The target is a DUF1904 domain-containing protein from Paenibacillus.

Target sequence: MPHLLFRGVPAPSLRSIAPELVQELAVLCDCGVDNFTIECLATTSIYGGLADDCSFPFIEIGWFERGQEVRDRFAAIVHRYMERLELAEAEIAFRTYSENAYYIEGKPFSS

Starting nanobody, numbered sequentially along the chain: QVKLQESGGGLVQPGESLTLSCAVSVRSIDDFLLGWYRQAPGKQREMVASISDDGLTAYLDSVKGRFTVSRDNTKNTVKLQMNSLKPEDTAIYYCNAIDREDGESVVYWGQGTQVTVSS

In silico complex, binder last:
Amino acid sequence: MPHLLFRGVPAPSLRSIAPELVQELAVLCDCGVDNFTIECLATTSIYGGLADDCSFPFIEIGWFERGQEVRDRFAAIVHRYMERLELAEAEIAFRTYSENAYYIEGKPFSS
Amino acid sequence: QVKLQESGGGLVQPGESLTLSCAVSVRSIDDFLLGWYRQAPGKQREMVASISDDGLTAYLDSVKGRFTVSRDNTKNTVKLQMNSLKPEDTAIYYCNAIDREDGESVVYWGQGTQVTVSS
Repeated sequence: MPHLLFRGVPAPSLRSIAPELVQELAVLCDCGVDNFTIECLATTSIYGGLADDCSFPFIEIGWFERGQEVRDRFAAIVHRYMERLELAEAEIAFRTYSENAYYIEGKPFSS
Repeated sequence: QVKLQESGGGLVQPGESLTLSCAVSVRSIDDFLLGWYRQAPGKQREMVASISDDGLTAYLDSVKGRFTVSRDNTKNTVKLQMNSLKPEDTAIYYCNAIDREDGESVVYWGQGTQVTVSS
């Protein structure tokens, strides 16, 4: 963990930047590079999307809390990659999990 | 053009060590994010280690504690010290460099160096 969930971003575009994005985020978070997931959700825009019926670009990040400074830097890194994909309007939100409420192989995480 | 050249690969026995080195042909690597990837036959390229401009590191879980990434900004090099090598570490190892100061993340890759750990 962290787990990044992308809406409104084309999968080929996301694949083109995913290794470099993880490389930057892993050093920031001081965690293993293989702890990251990046997934792209297929969405249909019903209301509040972009022009031409494109879904609004929105990224949800599930992680363990590392403080506001690290969160701000994490968001800035993600935003820079979104700008590279011409999606500067993308919005980012964090979902913070407690380690004792996060389970791996049926046991609470405690690293 | 930024060019990366890996060296230090070779054939070793399990439990032995190797040091990989990557020379980056630039004026300065001070602002670069540097890393090592590997690719085994029939597998996807995977990140092994990374080191930021301010010295923060990240590792693949299976190599953590055995591998150490370091940088020497005076020589424009990044190194990977590989200890306690195992047959599953056999791969082509690539260094990369990400230039974060240009307003976009430009990524440069080396040509790779072979590491073979005999079984």

Every structure and outcome here is a computed prediction, with no measured affinity behind it.

## Round 1: Leu56Thr

The binder's Leu56, in CDR2, rests against the target's Val27. Leu56Thr is predicted to reduce target engagement relative to the starting design, our first incumbent. The variant has no reliable pose, but shorter, more polar threonine may cover valine less well.

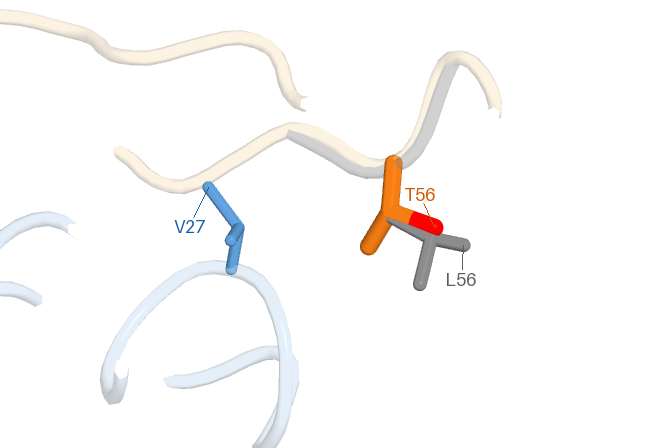
Leu56Thr overlaid on the incumbent's pose near Val27, with the old side chain gray, the new one orange and target residues blue. Here and below, any dashes link polar atoms that lie close in one sampled model; the text goes by what most predictions agree on, which may be fewer bonds.

## Round 2: Thr57Tyr

Next door, Thr57 only grazes the target's Val27 and Asp30. Carrying Thr57Tyr, the binder is predicted to bind like the incumbent, which stays. Tyrosine grazes the same residues, while the binder's Ser52 loses contact with Val27. The ring seems to find nothing useful to grip.

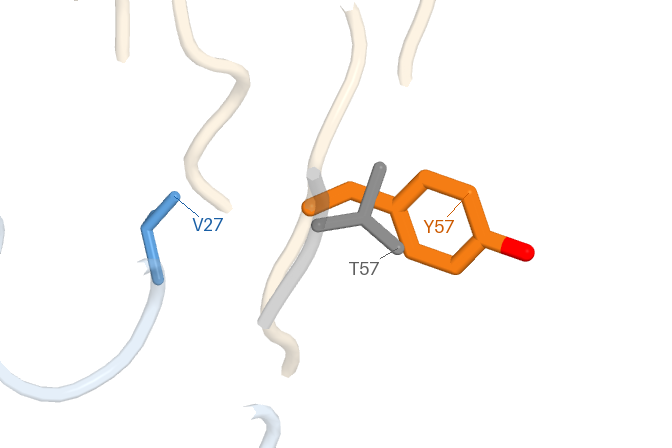
Thr57Tyr beside the target's Val27.

## Round 3: Ser50Ala, Ile98Val, Arg100Asn

Ser50, in CDR2, hydrogen-bonds to the target's Gln23. In CDR3, Ile98 lies against the target's Glu20 and Gln23, and Arg100 forms a salt bridge with its Glu24. I'd call this trio a predicted loser for binding. No convincing pose emerges. Losing a hydroxyl, some bulk and a charge could each matter.

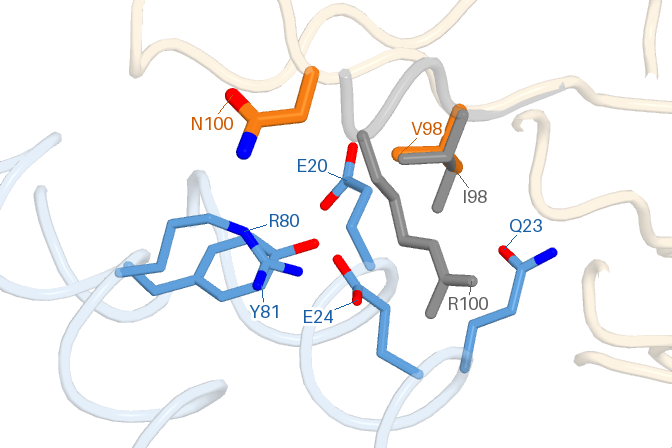
Arg100Asn and Ile98Val overlaid on the incumbent's pose near the target's Glu20, Gln23 and Glu24.

## Round 4: Ser105Ile

Ser105, in CDR3, hydrogen-bonds to the target's Glu24 and Arg80, touches Tyr81 and makes a backbone hydrogen bond to Arg84. Ser105Ile improves predicted engagement and becomes the incumbent.

Isoleucine nestles against Arg80, Tyr81 and Arg84, although the binder's Leu56 slips from Val27. Arginine has a hydrocarbon stem beneath its charged tip, so two arginines and a tyrosine ring probably make a good seat for a nonpolar side chain.

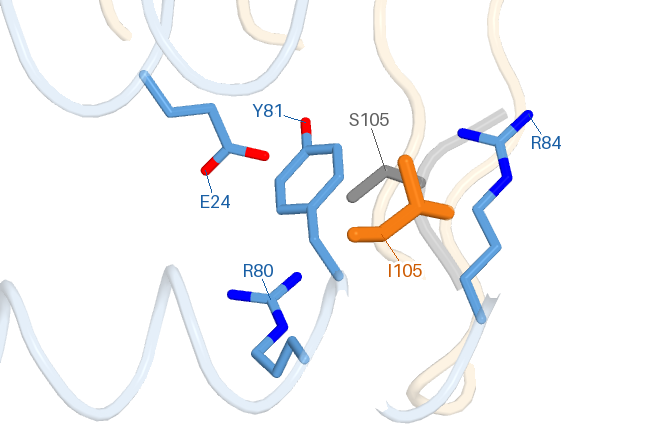
Ser105Ile among the target's Glu24, Arg80, Tyr81 and Arg84.

## Round 5: Asp54Glu

Asp54, in CDR2, has no lasting contact with the target. With Asp54Glu, the binder is predicted to bind better, and the substitution joins Ile105 in the incumbent. Glutamate forms a salt bridge with the target's Arg73. Its extra methylene likely brings the same charge within reach.

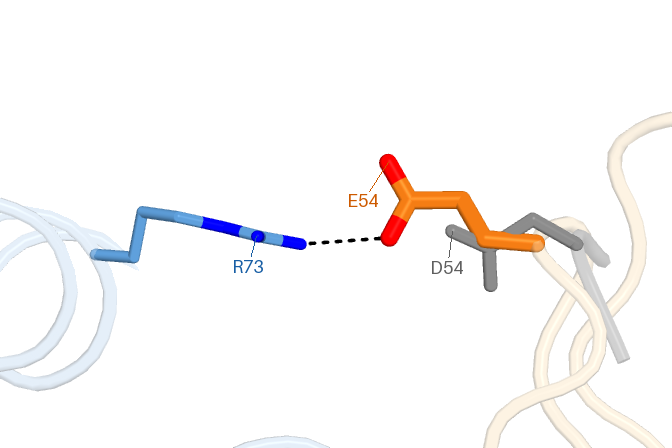
Asp54Glu beside the target's Arg73.

## Round 6: Ser50Tyr, Ser52Gly, Leu56Ile

In CDR2, Ser50 bonds to the target's Gln23, Ser52 sits against its Val27, and Leu56 now just brushes that valine. I'd call this set a heavy loser for predicted binding. The pose is uncertain. Tyrosine may crowd Gln23 and glycine may loosen the loop, but their effects cannot be separated.

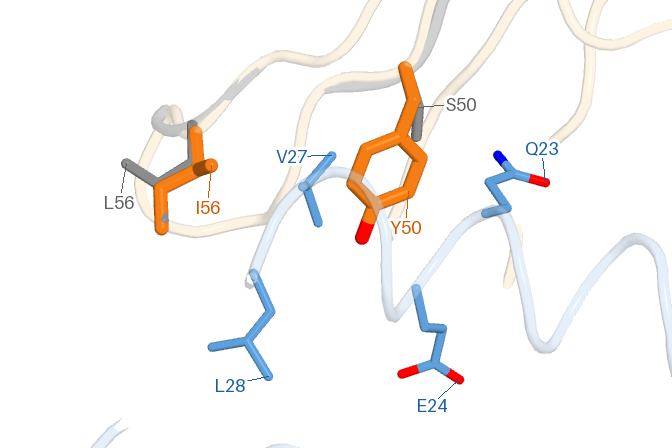
Ser50Tyr and Leu56Ile overlaid on the incumbent's pose near the target's Gln23 and Val27.

## Round 7: Leu33Met, Glu54Trp, Val107Tyr

Leu33, in CDR1, contacts the target's Gln23, Glu24 and Val27. Glu54 pairs with the target's Arg73, and CDR3's Val107 leans on its Glu20. Predicted engagement falls far below the incumbent's, with no dependable pose. Tryptophan cannot keep the salt bridge, and the two new rings may be hard to accommodate.

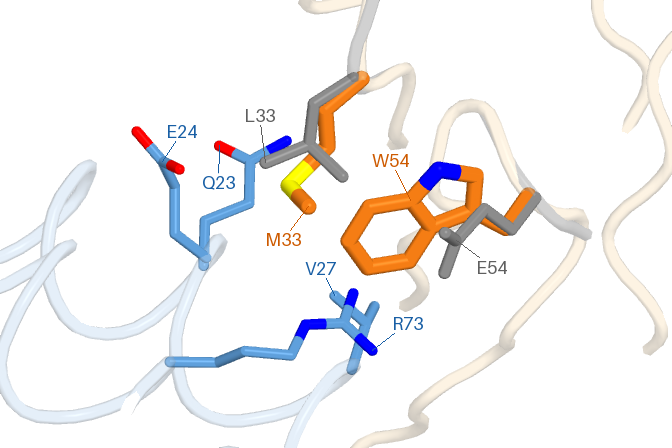
Leu33Met and Glu54Trp overlaid on the incumbent's pose near the target's Gln23, Val27 and Arg73.

## Round 8: Ala58Val, Arg100Val, Val107Lys

CDR2's Ala58 fits against the target's Ala26 and Val27, and Val107 against its Glu20. Arg100 pairs with the target's Glu24 but also lies near its positively charged Arg80. Carrying these substitutions, the binder is expected to bind far worse. It finds no settled pose. The lost salt bridge and crowding at position 58 are both plausible causes.

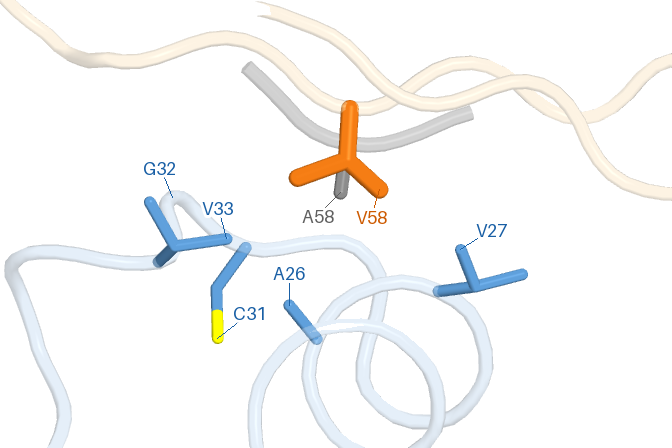
Ala58Val near the target's Ala26, Val27 and Val33.

## Round 9: Ser50Lys, Leu56Pro, Asn96Gln

Ser50 and CDR3's Asn96 both hydrogen-bond to the target's Gln23, while Leu56 skims its Val27. I'd call the combination a major predicted loser. With no trustworthy pose, I can only suspect that longer side chains upset the bonding around Gln23, or that proline distorts CDR2.

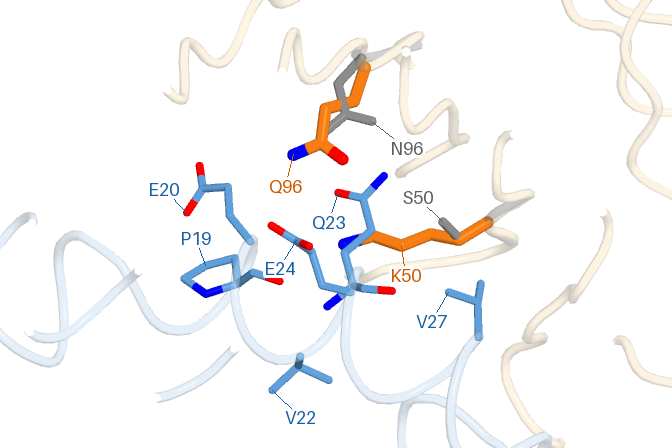
Ser50Lys and Asn96Gln overlaid on the incumbent's pose around the target's Gln23.

## Round 10: Ser52Thr, Arg100Tyr, Ile105Ala

Ser52 touches the target's Val27, Arg100 pairs with its Glu24, and Ile105 sits against its Arg80, Tyr81 and Arg84. Together, the substitutions sharply reduce predicted engagement and leave the pose unresolved. Giving up both a charge pair and nonpolar bulk probably weakens CDR3's hold.

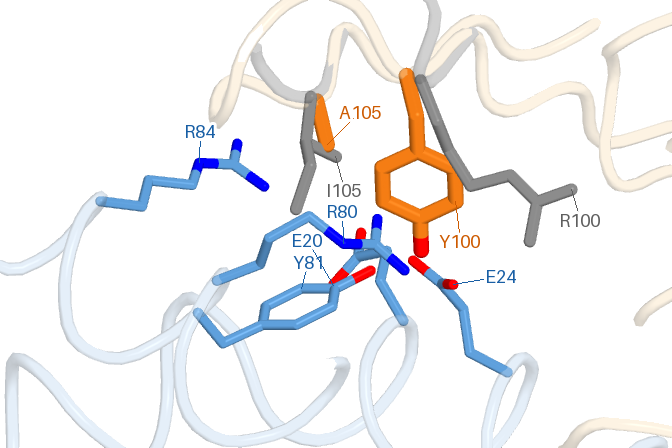
Arg100Tyr and Ile105Ala overlaid on the incumbent's pose near the target's Glu24, Arg80 and Tyr81.

## Round 11: Ile98Asn

Ile98 lies along the target's Glu20 and Gln23. With Ile98Asn alone, the binder is predicted to bind far worse than the incumbent. No clear pose results. Although those target residues are polar, their carbon stems may need a nonpolar partner more than another amide.

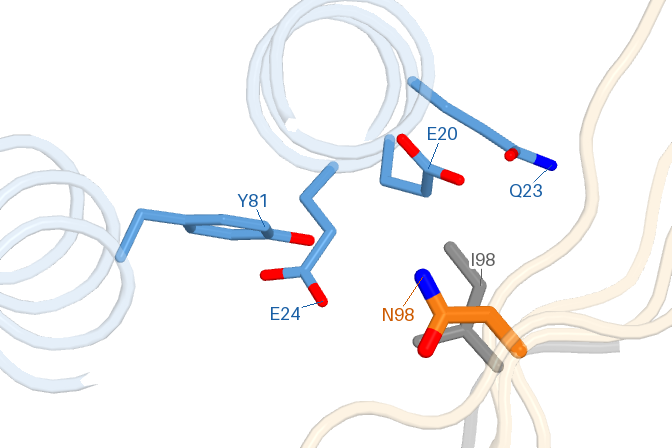
Ile98Asn near the target's Glu20, Gln23 and Glu24.

## Round 12: Arg100Val

Arg100 sits between attraction to the target's Glu24 and likely repulsion from its Arg80. I'd call Arg100Val, now on its own, a big loser for predicted binding. The model offers no firm pose. Valine removes the repulsion but can pair with neither charge, which probably leaves a net loss.

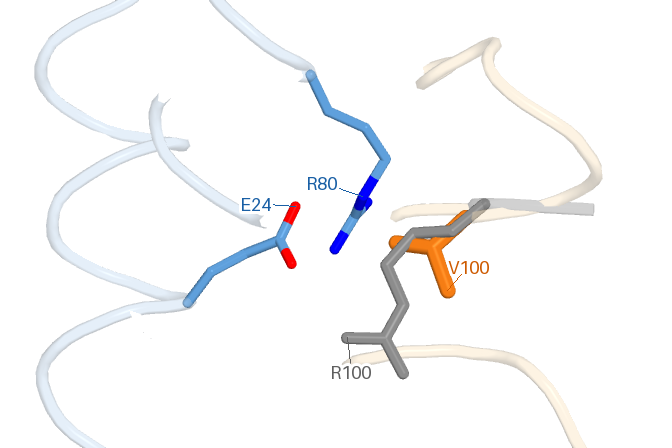
Arg100Val overlaid on the incumbent's pose near the target's Glu24 and Arg80.

## Round 13: Ile105Ala

Ile105 contacts the target's Arg80, Tyr81 and Arg84. By itself, Ile105Ala greatly reduces predicted engagement. Alanine still touches Tyr81 and makes a backbone hydrogen bond to Arg84, but no longer packs against either arginine. A methyl group seems too small for this patch.

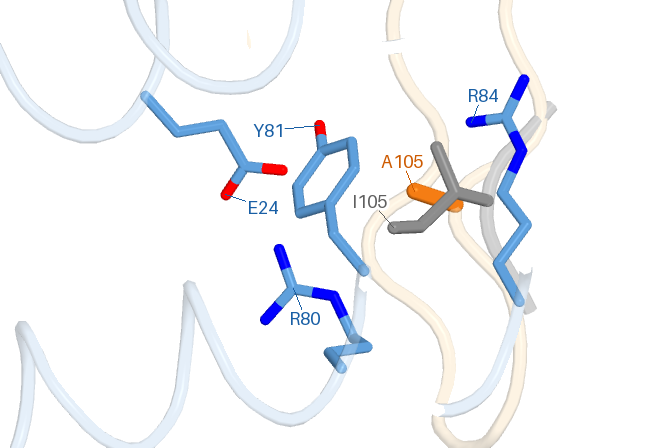
Ile105Ala among the target's Arg80, Tyr81 and Arg84.

## Round 14: Leu34Ile, Tyr59Asn, Arg100Met

CDR1's Leu34 lightly touches the target's Gln23, CDR2's Tyr59 shares a backbone-to-backbone hydrogen bond with its Val33, and Arg100 pairs with its Glu24. Carrying all three substitutions, the binder is modelled as binding far worse, without a credible pose. Asparagine could in principle keep the backbone bond, so the uncharged methionine is a natural suspect, though unproven.

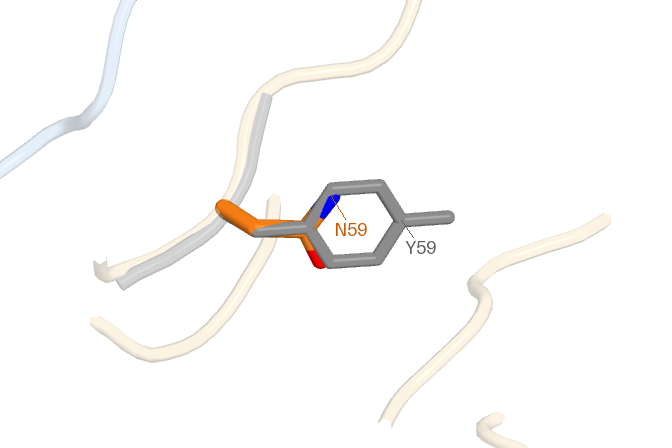
Tyr59Asn, with no target residue close enough to be drawn.

## Round 15: Leu33Trp, Tyr59Asn, Ile98Gln

Leu33 contacts the target's Gln23, Glu24 and Val27, Tyr59 bonds to the backbone of its Val33, and Ile98 covers its Glu20 and Gln23. I'd call this group a predicted loser by a wide margin. The pose is again undetermined. An amide at position 98 echoes round 11, and tryptophan may add crowding.

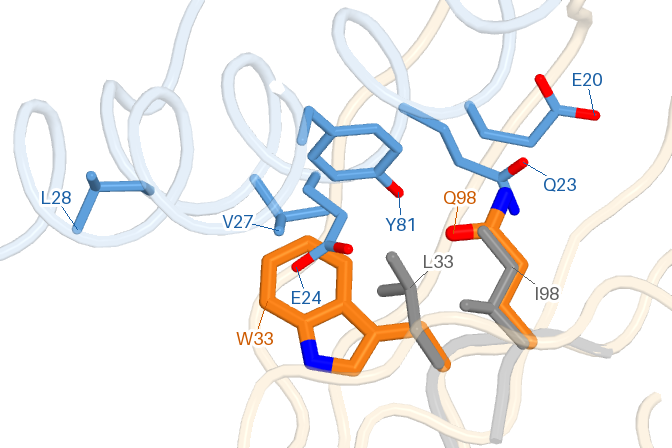
Leu33Trp and Ile98Gln overlaid on the incumbent's pose near the target's Glu20, Gln23 and Val27.

## Round 16: Ile105Trp

Ile105 occupies the patch formed by the target's Arg80, Tyr81 and Arg84. Ile105Trp lowers predicted engagement steeply and yields no reliable pose. The patch presumably has a size limit, and the broad, rigid indole exceeds it.

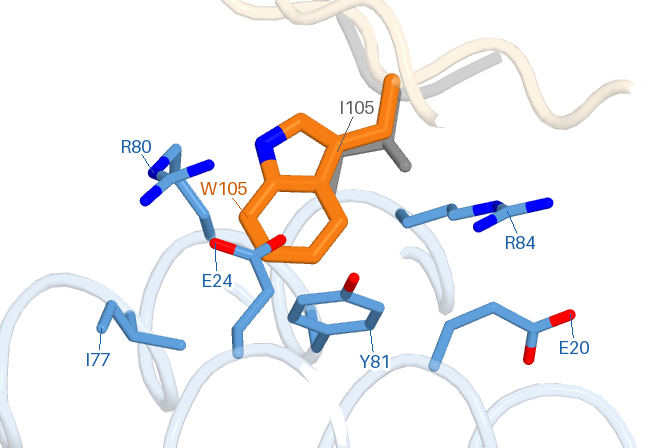
Ile105Trp overlaid on the incumbent's pose near the target's Arg80, Tyr81 and Arg84.

## Round 17: Ser50Leu

Ser50 both touches and hydrogen-bonds to the target's Gln23. With Ser50Leu, the binder is expected to bind far worse, and its placement is uncertain. Leucine adds bulk and cannot hydrogen-bond through its side chain. Together with the other replacements here, that suggests a need for something small and polar.

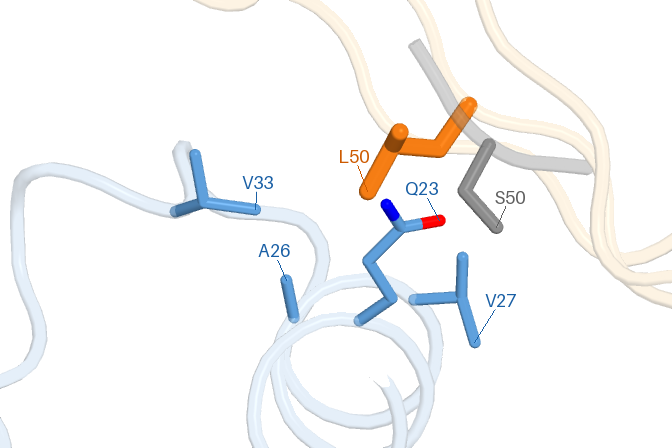
Ser50Leu near the target's Gln23, Ala26 and Val27.

## Round 18: Ile105Asn

Ile105 presents a nonpolar surface to the target's Arg80, Tyr81 and Arg84. I'd call Ile105Asn a severe loser for predicted binding. Asparagine hydrogen-bonds to the target's Glu24, and the binder's Glu104 gains a backbone bond to Arg84. However, the packing at position 105 disappears, as does that of the binder's Tyr37 against Gln23. The new bonds apparently cannot replace those close fits.

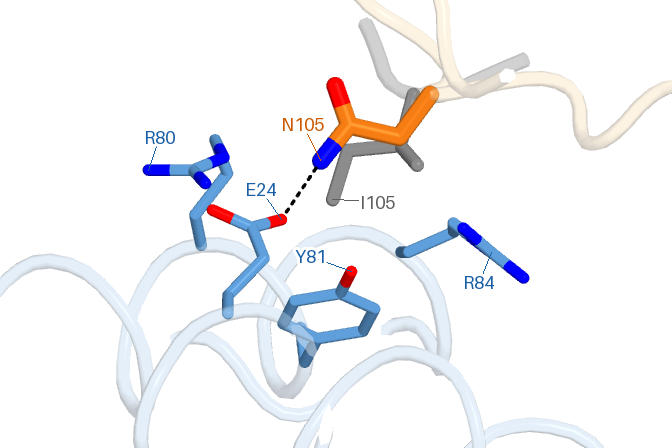
Ile105Asn near the target's Glu24, Arg80, Tyr81 and Arg84.

## Round 19: Leu33Pro, Ser52Asn, Arg100Asp

Leu33 contacts the target's Gln23, Glu24 and Val27, Ser52 touches its Val27, and Arg100 pairs with its Glu24 while lying near its Arg80. Predicted engagement rises far above the incumbent's, and all three substitutions are kept.

Asp100 packs against the target's Arg80 and forms a salt bridge with it. Pro33 retains only the Glu24 contact, and Asn52 still touches Val27. Elsewhere in the binder, Leu34 gains a backbone hydrogen bond to Gln23, Ser50 switches its bond to the backbone of Gln23, and Ile98 adds contact with Glu24.

Reversing the charge plausibly turns a repulsive neighbor into a partner, and proline may help CDR1 settle around Gln23. None of the three was tried alone, so the gain belongs to the set.

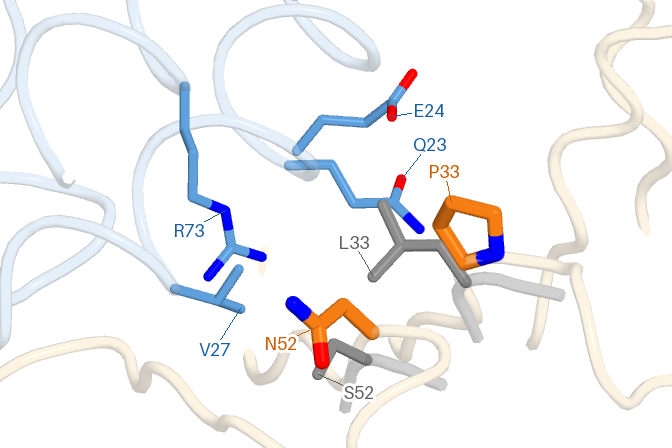
Leu33Pro and Ser52Asn near the target's Gln23, Glu24 and Val27.

## What this target wants

The best design carries Leu33Pro, Ser52Asn, Asp54Glu, Arg100Asp and Ser105Ile. It is predicted to bind far better than the start, with a confidently modelled interface.

Final sequence: QVKLQESGGGLVQPGESLTLSCAVSVRSIDDFPLGWYRQAPGKQREMVASINDEGLTAYLDSVKGRFTVSRDNTKNTVKLQMNSLKPEDTAIYYCNAIDDEDGEIVVYWGQGTQVTVSS

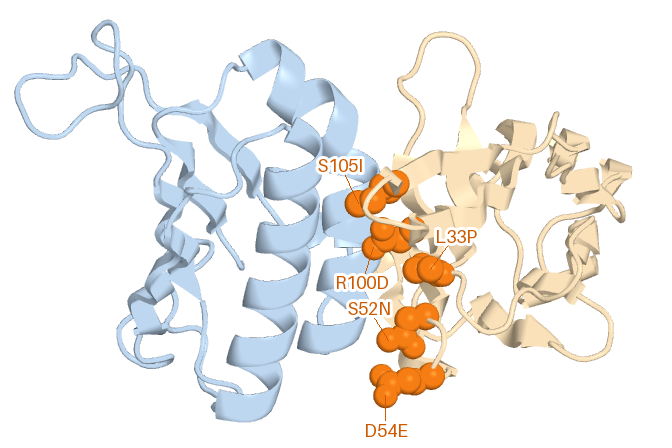
The final complex, with the target pale blue, the binder pale orange and the changed side chains as orange spheres.

The predictions favor a close polar fit around the target's Gln23, which hydrogen-bonds with the binder's Tyr37, Ser50, Asn96 and Leu34 backbone. Nearby, the binder's Asn52, Leu56 and Ala58 cover Val27. Binder residues Met47 and Tyr59 through Asp61 meet the target's Val33 and Asp34, though none was varied alone.

They also favor medium-sized nonpolar side chains in CDR3: Ile98 against the target's Glu20, Gln23 and Glu24, and Ile105 against its Arg80, Tyr81 and Arg84. Acidic residues suit positions facing the target's arginine tips, with Glu54 reaching Arg73 and, as part of a combined change, Asp100 meeting Arg80.

The modelling argues against bulk at binder position 50, amides at 98, uncharged residues at 100, and anything tiny, polar or oversized at 105.